A nanobody interface on a DUF370 domain-containing protein

A glutamine on a target helix is the most distinctive residue of this site, where all three binding loops (CDRs) of the starting nanobody converge. The target is a DUF370 domain-containing protein from Bacillota. All structures and binding effects described here are computed estimates that only experiments could confirm.

Target sequence: MYLHLGENVVINSKRIVAIIDLETSTVSKKTRDFLKNAQKGSIVVNVSDELPKSAVICERNGEKEVYISQISTATLQKRAEKI

Starting nanobody: QVQLQESGGGLVQAGGSLRLSCTASGRTISNYNMGWFRQAPGKEREFVATVYALLGDTDYADSVKGRFTISRDNAKNTVYLQMNSLKPEDTAVYYCAARRLSFNTPPEEYDYWGQGTQVTVSS

Here is the predicted structure of the unmutated complex.
Amino acid sequence: MYLHLGENVVINSKRIVAIIDLETSTVSKKTRDFLKNAQKGSIVVNVSDELPKSAVICERNGEKEVYISQISTATLQKRAEKI
Amino acid sequence: QVQLQESGGGLVQAGGSLRLSCTASGRTISNYNMGWFRQAPGKEREFVATVYALLGDTDYADSVKGRFTISRDNAKNTVYLQMNSLKPEDTAVYYCAARRLSFNTPPEEYDYWGQGTQVTVSS
Repeated sequence: MYLHLGENVVINSKRIVAIIDLETSTVSKKTRDFLKNAQKGSIVVNVSDELPKSAVICERNGEKEVYISQISTATLQKRAEKI
Repeated sequence: QVQLQESGGGLVQAGGSLRLSCTASGRTISNYNMGWFRQAPGKEREFVATVYALLGDTDYADSVKGRFTISRDNAKNTVYLQMNSLKPEDTAVYYCAARRLSFNTPPEEYDYWGQGTQVTVSS
């Protein structure tokens, strides 16, 4: 099953590890450190040029990718529940 | 195409403070990593500070930690460098730079650069 992240970007929902709310300041230190390192490296996919609202962490073959979406976590979680 | 314009440079006494601004046009910077770099005459350009697009995390060169603070204001499309306790060795042209978050781009490559602003610290 596939989750639409906005624009023309879709991902396999079975690969989703976490959906992170970027609009709140209450992210754990572990999550902050992971996202900081992801932004330093080359594992981030920008879905759009709009203000980021969510980060979707995916894993494939032991490798992580991070999708940055303008769509809220509430909306993405709702879409994922319909799959 | 992002265009970056630095301002706020000038002459300042050692121990003084200065605030640099970098205003972007063309696109919003909300999903860009923003950085400051500097280059003194006859030396290579060196990293000063970065503020990441997500969650506002920052990194600093060891030589400026505790003295410089980078910040961003996405509503004004602007990034700042607050420089305190300035030393003569901080004298350089300071450049603002922007890197769009992207998959498989080489790390630490910035896509856009400003023209630079001179900071001179006298003893």

Numbering is sequential along each chain and follows no antibody scheme. The glutamine is target Gln39, flanked by Arg32, Lys36 and Lys40 on its helix and lying near a strand that includes Val44. Each candidate alters the nanobody and is compared with the working design, the best so far, which is initially the starting sequence.

The first candidate has isoleucine in place of both Leu101 and Ser102 in CDR3, and predicted affinity decreases. Leu101 packs against target Gln39 and Val44, while Ser102 only grazes the target. Branching close to the backbone may crowd this strand, although the candidate has no reliable pose to show it.

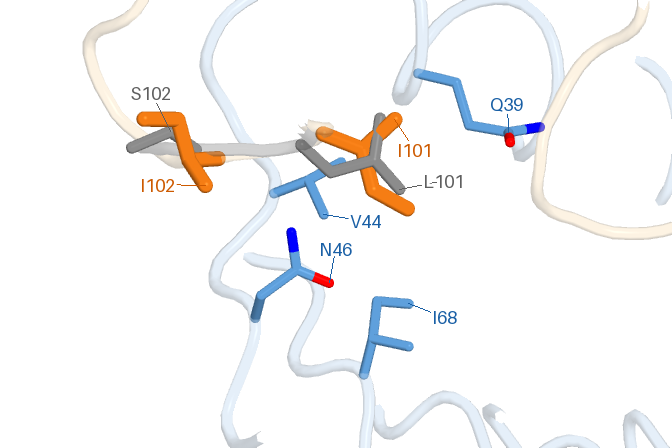
Isoleucines in place of Leu101 and Ser102 near target Gln39, Val44 and Asn46, with old side chains gray, new ones orange and target residues blue. Dashes in these pictures mark polar contacts in a single prediction; only those that persist from model to model count as bonds in the text.

Arginine in place of Tyr52 (CDR2), with leucine in place of Phe103 (CDR3), is computed to be strongly unfavorable. Tyr52 lies against target Lys36, Gln39 and Lys40, and Phe103 against Ile43, Val45 and Glu65. The new binding mode is uncertain, but arginine beside the lysines could be repelled.

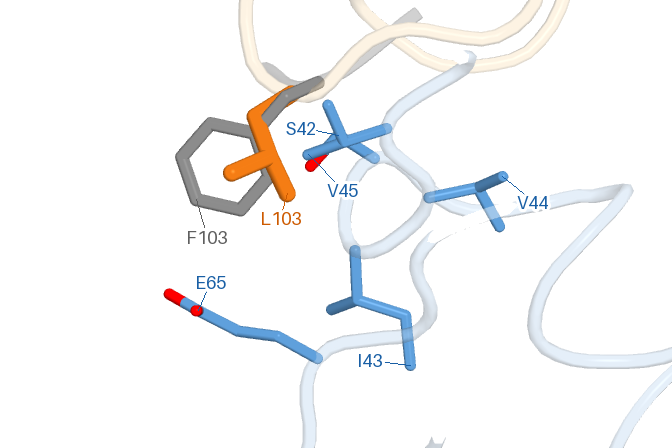
Leucine in place of Phe103 near target Ile43, Val44, Val45 and Glu65.

With aspartate in place of Asn31 (CDR1) and tyrosine in place of Thr58 (CDR2), the predicted effect is sharply negative. Asn31 hydrogen-bonds to target Asn46 and the Ser48 backbone, and Thr58 has a backbone hydrogen bond to target Lys36. No dependable pose emerges, though aspartate would bring negative charge close to target Asp49.

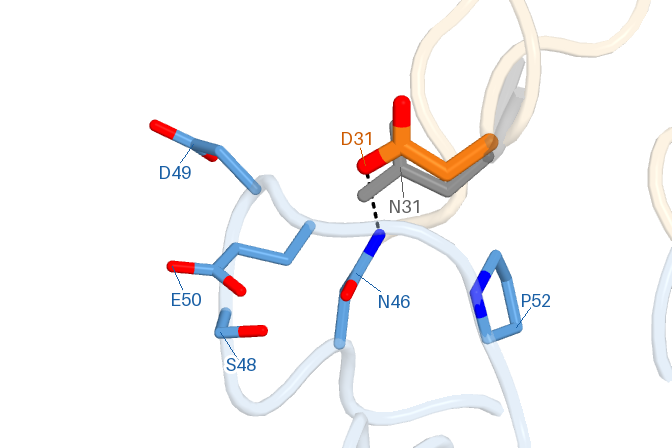
Aspartate in place of Asn31 near target Asn46, Ser48 and Asp49.

Aspartate in place of Thr28 (CDR1) and threonine in place of Asp57 (CDR2) give a candidate that is far inferior by the score. Its placement is unresolved. Thr28 sits at the fringe of target Asp49, where another acid may be unwelcome, and threonine cannot reproduce the salt bridge from Asp57 to target Arg32.

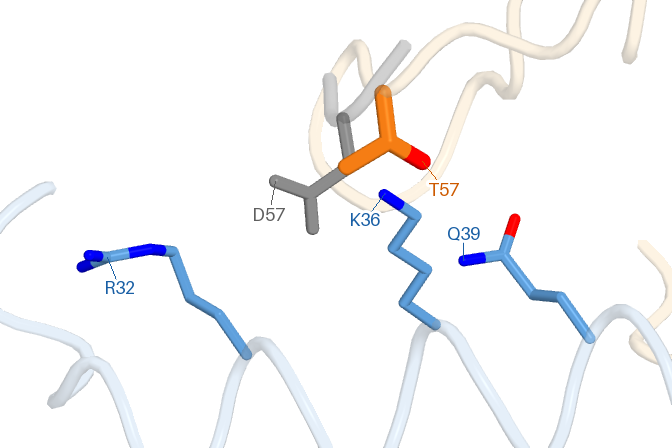
Threonine in place of Asp57 near target Arg32 and Lys36.

Tyrosine in place of Arg27 (CDR1), with leucine in place of Phe103, leaves predicted affinity about unchanged. The salt bridge from Arg27 to target Asp49 gives way to a glancing contact. Leu103 packs on the target strand from Ile43 to Val45 and keeps the backbone bond to Val44. This tolerance suggests that arginine at 52 causes the earlier loss. Neither substitution is kept.

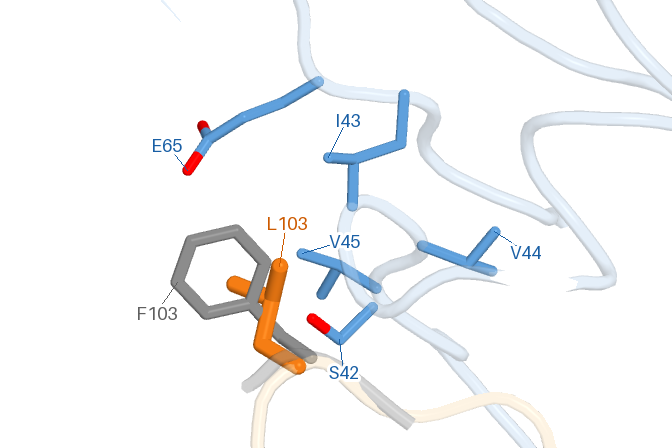
Leucine in place of Phe103 beside target Ile43, Val44 and Val45.

Isoleucine in place of Leu55 (CDR2), together with leucine in place of Arg99 (CDR3), is computed to be unfavorable. Leu55 rests among target Leu22, Val27, Arg32 and Leu35, and Arg99 hydrogen-bonds to the backbone of target Lys40. A leucine side chain cannot donate that bond, but the uncertain model leaves the cause open.

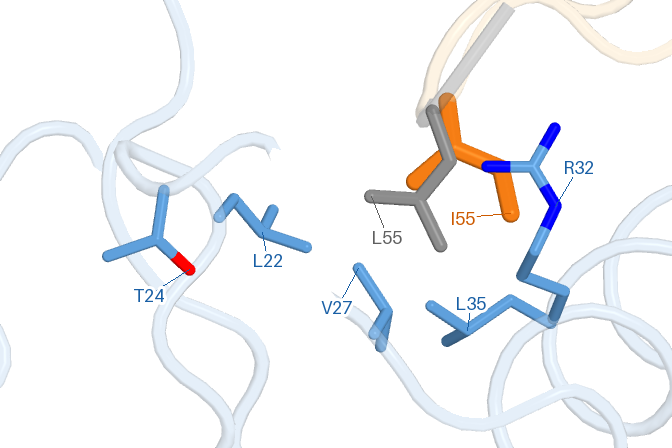
Isoleucine in place of Leu55 near target Leu22, Val27, Arg32 and Leu35.

For glutamine in place of Leu54 (CDR2) and lysine in place of Leu101, predicted affinity decreases steeply. Leu54 packs against target Gln39, Pro52 and Ile68, and Leu101 against Gln39 and Val44. Polar groups probably suit these largely nonpolar contacts poorly, and no convincing complex forms in the model.

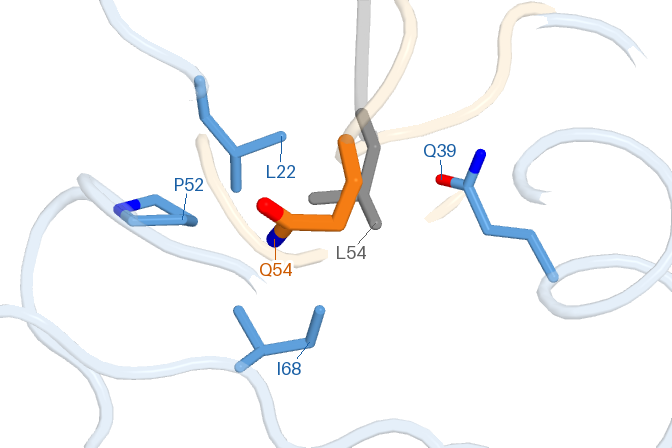
Glutamine in place of Leu54, overlaid on the earlier pose near target Leu22, Gln39, Pro52 and Ile68.

A candidate with aspartate in place of Asn31 and arginine in place of Asn33, both in CDR1, is much inferior by the score. Asn33 hydrogen-bonds to the backbone of target Gln39. The pose is doubtful, but arginine may be too long for that bond, and aspartate would again approach target Asp49.

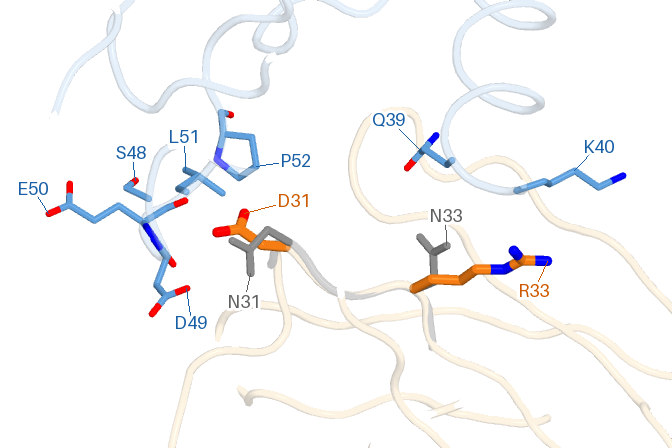
Aspartate in place of Asn31 and arginine in place of Asn33, overlaid on the earlier pose near target Gln39, Lys40 and Asp49.

Arginine in place of Ser30 (CDR1), with asparagine in place of Asp57, has a large negative predicted effect. The small Ser30 touches target Leu51, where arginine may not fit. Asparagine resembles Asp57 in shape but lacks the charge that pairs with target Arg32. The new contacts cannot be established.

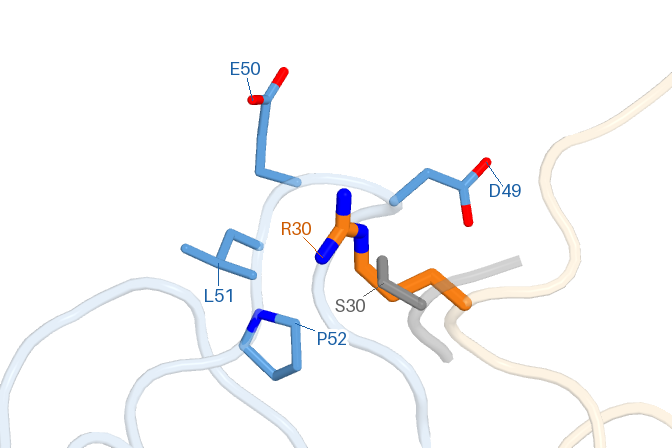
Arginine in place of Ser30 near target Asp49, Glu50 and Leu51.

When aspartate in place of Asn31 accompanies valine in place of Leu55, predicted affinity decreases greatly. No trustworthy pose results, though the shorter valine may fall short of target Leu22 and Val27. The repeated losses with aspartate at 31 are consistent with repulsion by target Asp49, without isolating it.

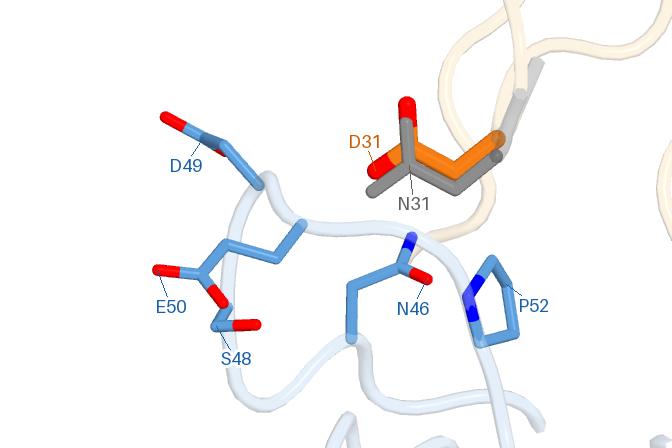
Aspartate in place of Asn31 beside target Asn46, Asp49 and Glu50.

Asparagine in place of Arg27 and tyrosine in place of Asp57 are together computed to be highly unfavorable. They remove the charges that pair with target Asp49 and Arg32, and the binding mode becomes unclear. Since the Arg27 bridge seems dispensable in an earlier candidate, position 57 is the likelier cause.

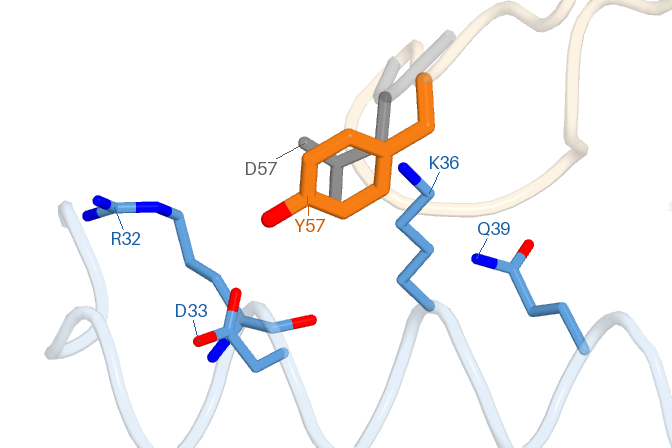
Tyrosine in place of Asp57 near target Arg32, Asp33 and Lys36.

The predicted effect of lysine in place of Asn31, with glutamine in place of Tyr52, is strongly negative. Lysine could complement target Asp49 but is much longer than asparagine, while glutamine lacks the ring that lies against target Lys36 and Lys40. Without a credible pose, either could be responsible.

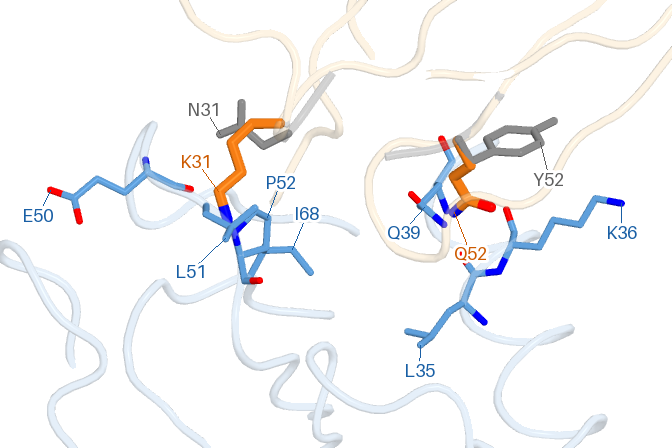
Lysine in place of Asn31 and glutamine in place of Tyr52, overlaid on the earlier pose near target Lys36, Gln39, Glu50 and Pro52.

Threonine in place of Asn31 and glycine in place of Ala53 (CDR2) are neutral by the score. Thr31 loses the bond to target Ser48 but has a backbone hydrogen bond to Asn46 and packs on Pro52. Gly53 retains the backbone bond to target Gln39. Neither original side chain appears essential, and the working design stays as it is.

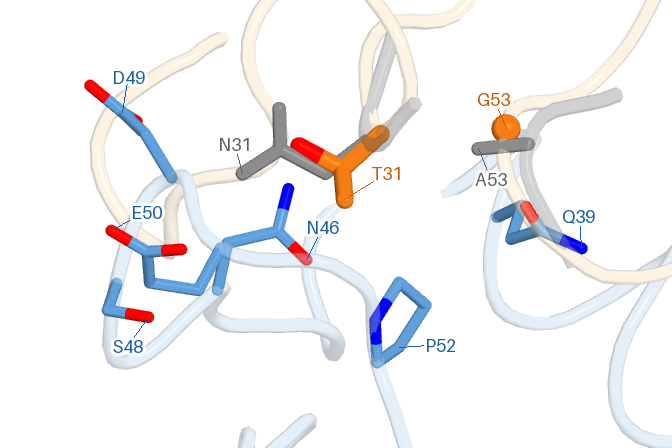
Threonine in place of Asn31 and glycine in place of Ala53 near target Gln39, Asn46 and Pro52.

With methionine in place of Leu55 and glycine in place of Arg99, predicted affinity decreases markedly. Methionine keeps a nonpolar chain for the patch around target Leu22, whereas glycine removes the side chain that reaches the backbone of target Lys40 and may loosen CDR3. Both ideas remain tentative because the placement is unreliable.

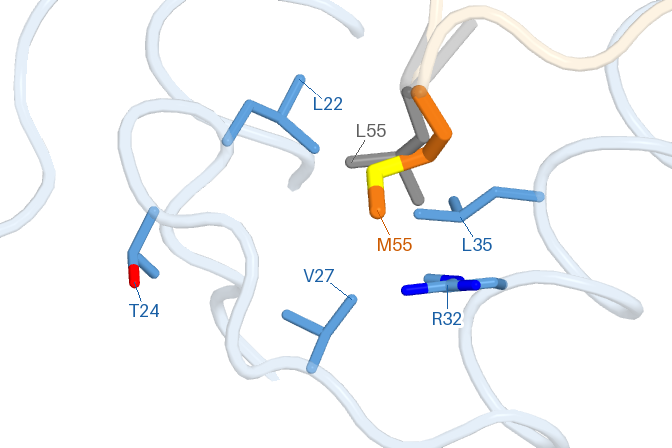
Methionine in place of Leu55 near target Leu22, Val27 and Leu35.

Aspartate in place of Asn33, with proline in place of Ala53, is computed to be very unfavorable. Both original residues hydrogen-bond to target Gln39. Aspartate lacks asparagine's side-chain donor, and proline has no backbone NH and constrains the loop, so either may disturb this anchor. The model settles on no clear arrangement.

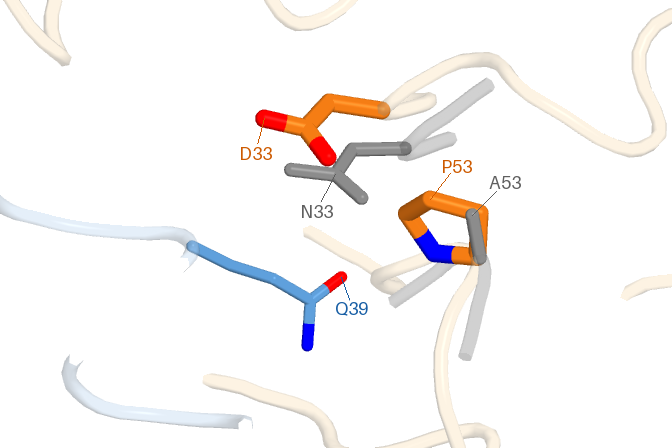
Aspartate in place of Asn33 and proline in place of Ala53 near target Gln39.

Glutamate in place of Thr58 and serine in place of Leu101 yield a candidate far inferior by the score. Thr58 bonds to target Lys36 through its backbone, which glutamate could also do. Serine, however, is probably too small and polar to cover target Val44 as leucine does. The pose is again uncertain.

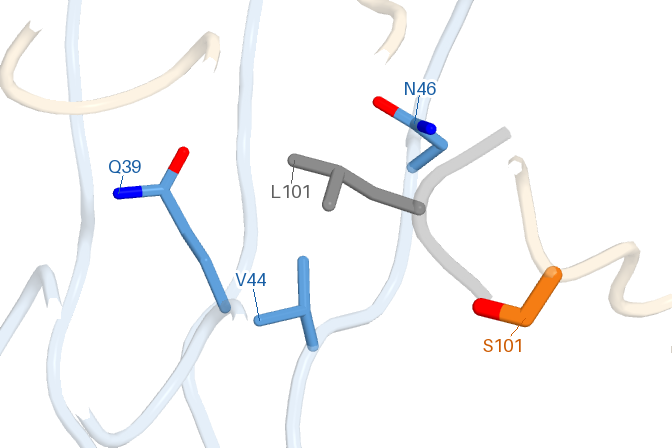
Serine in place of Leu101, overlaid on the earlier pose near target Gln39, Val44 and Asn46.

For isoleucine in place of Asn31 and alanine in place of Leu101, the predicted effect is heavily negative. Isoleucine gives up the amide beside target Asn46 and Ser48, and alanine removes most of the side chain that packs on target Gln39 and Val44. No reliable complex is available to separate these effects.

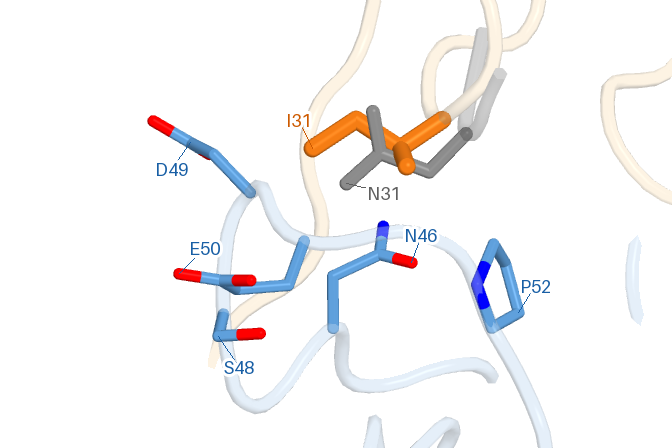
Isoleucine in place of Asn31 near target Asn46, Ser48 and Asp49.

With isoleucine in place of Asn31 and valine in place of Ala53, predicted affinity increases. Ile31 has a backbone hydrogen bond to target Asn46 and packs on Asp49, while Val53 keeps the backbone bond to target Gln39. The neighboring Leu54 leaves target Pro52 and gains Leu22 and Leu35, so improved nonpolar packing may explain the gain, although neither substitution can be credited alone. The result also points to alanine at 101 as the preceding candidate's weakness. Both substitutions enter the working design.

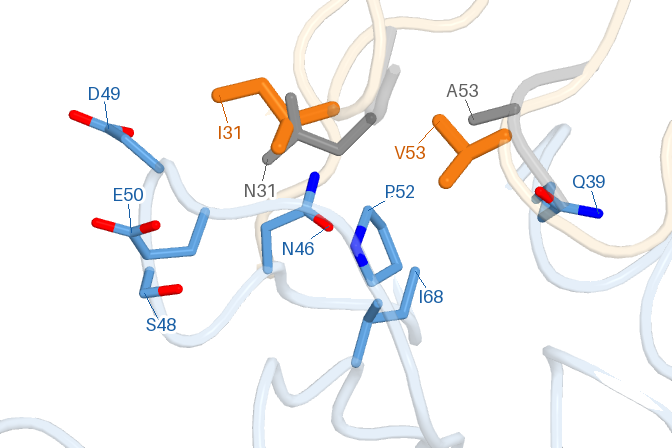
Isoleucine in place of Asn31 and valine in place of Ala53 near target Gln39, Asn46, Asp49 and Ile68.

Isoleucine in place of Leu54, with tyrosine in place of Leu55, is superior by the score to this new working design. Ile54 preserves the packing on target Leu22, Leu35, Gln39 and Ile68. Tyr55 gives up target Leu35 and the backbone bond to Arg32, but lies against Leu22, Ser25, Val27 and Arg32 and hydrogen-bonds to the backbone of Asp21 and Thr24. A ring tipped with a hydroxyl plausibly suits this nonpolar patch with its polar edge, though its contribution is not isolated. Nanobody Ile31 also picks up target Pro52. Both substitutions are retained.

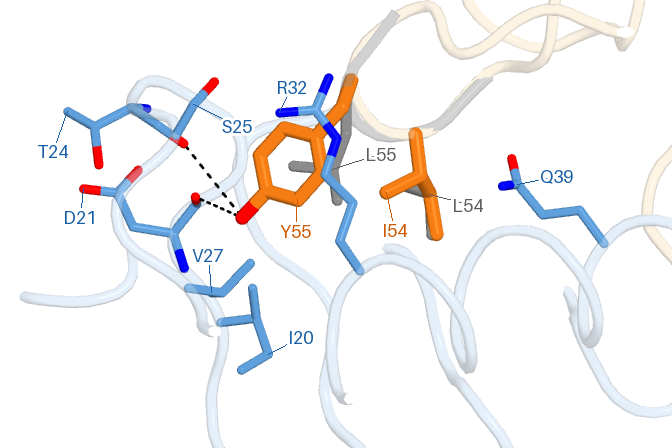
Isoleucine in place of Leu54 and tyrosine in place of Leu55 near target Asp21, Thr24, Val27, Arg32 and Gln39.

The best design overall carries Ile31, Val53, Ile54 and Tyr55. Its predicted affinity is far above that of the start, and its modelled interface is moderately confident.

Final nanobody: QVQLQESGGGLVQAGGSLRLSCTASGRTISIYNMGWFRQAPGKEREFVATVYVIYGDTDYADSVKGRFTISRDNAKNTVYLQMNSLKPEDTAVYYCAARRLSFNTPPEEYDYWGQGTQVTVSS

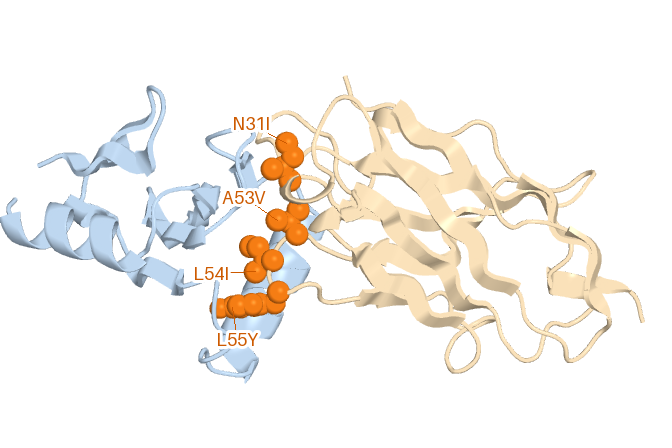
The final complex, with the target pale blue, the nanobody pale orange and side chains that differ from the start as orange spheres.

The predictions favor a binder that surrounds target Gln39 with hydrogen bonds and nonpolar packing, using Asn33, Tyr52, valine at 53, isoleucine or leucine at 54, and Leu101. They favor tyrosine at 55 against the target loop from Leu22 to Val27, and an uncharged residue such as isoleucine at 31. Binder Asp57 and Asp59 complement the basic target helix, Arg99 donates hydrogen bonds to the target backbone, and CDR3 pairs with the target strand while phenylalanine or leucine at 103 covers it. Because all substitutions come in pairs, the cautions are inferences: the predictions disfavor charge at 31 or 33, proline at 53, a polar residue at 54, and replacement of Tyr52, Asp57, Arg99 or Leu101.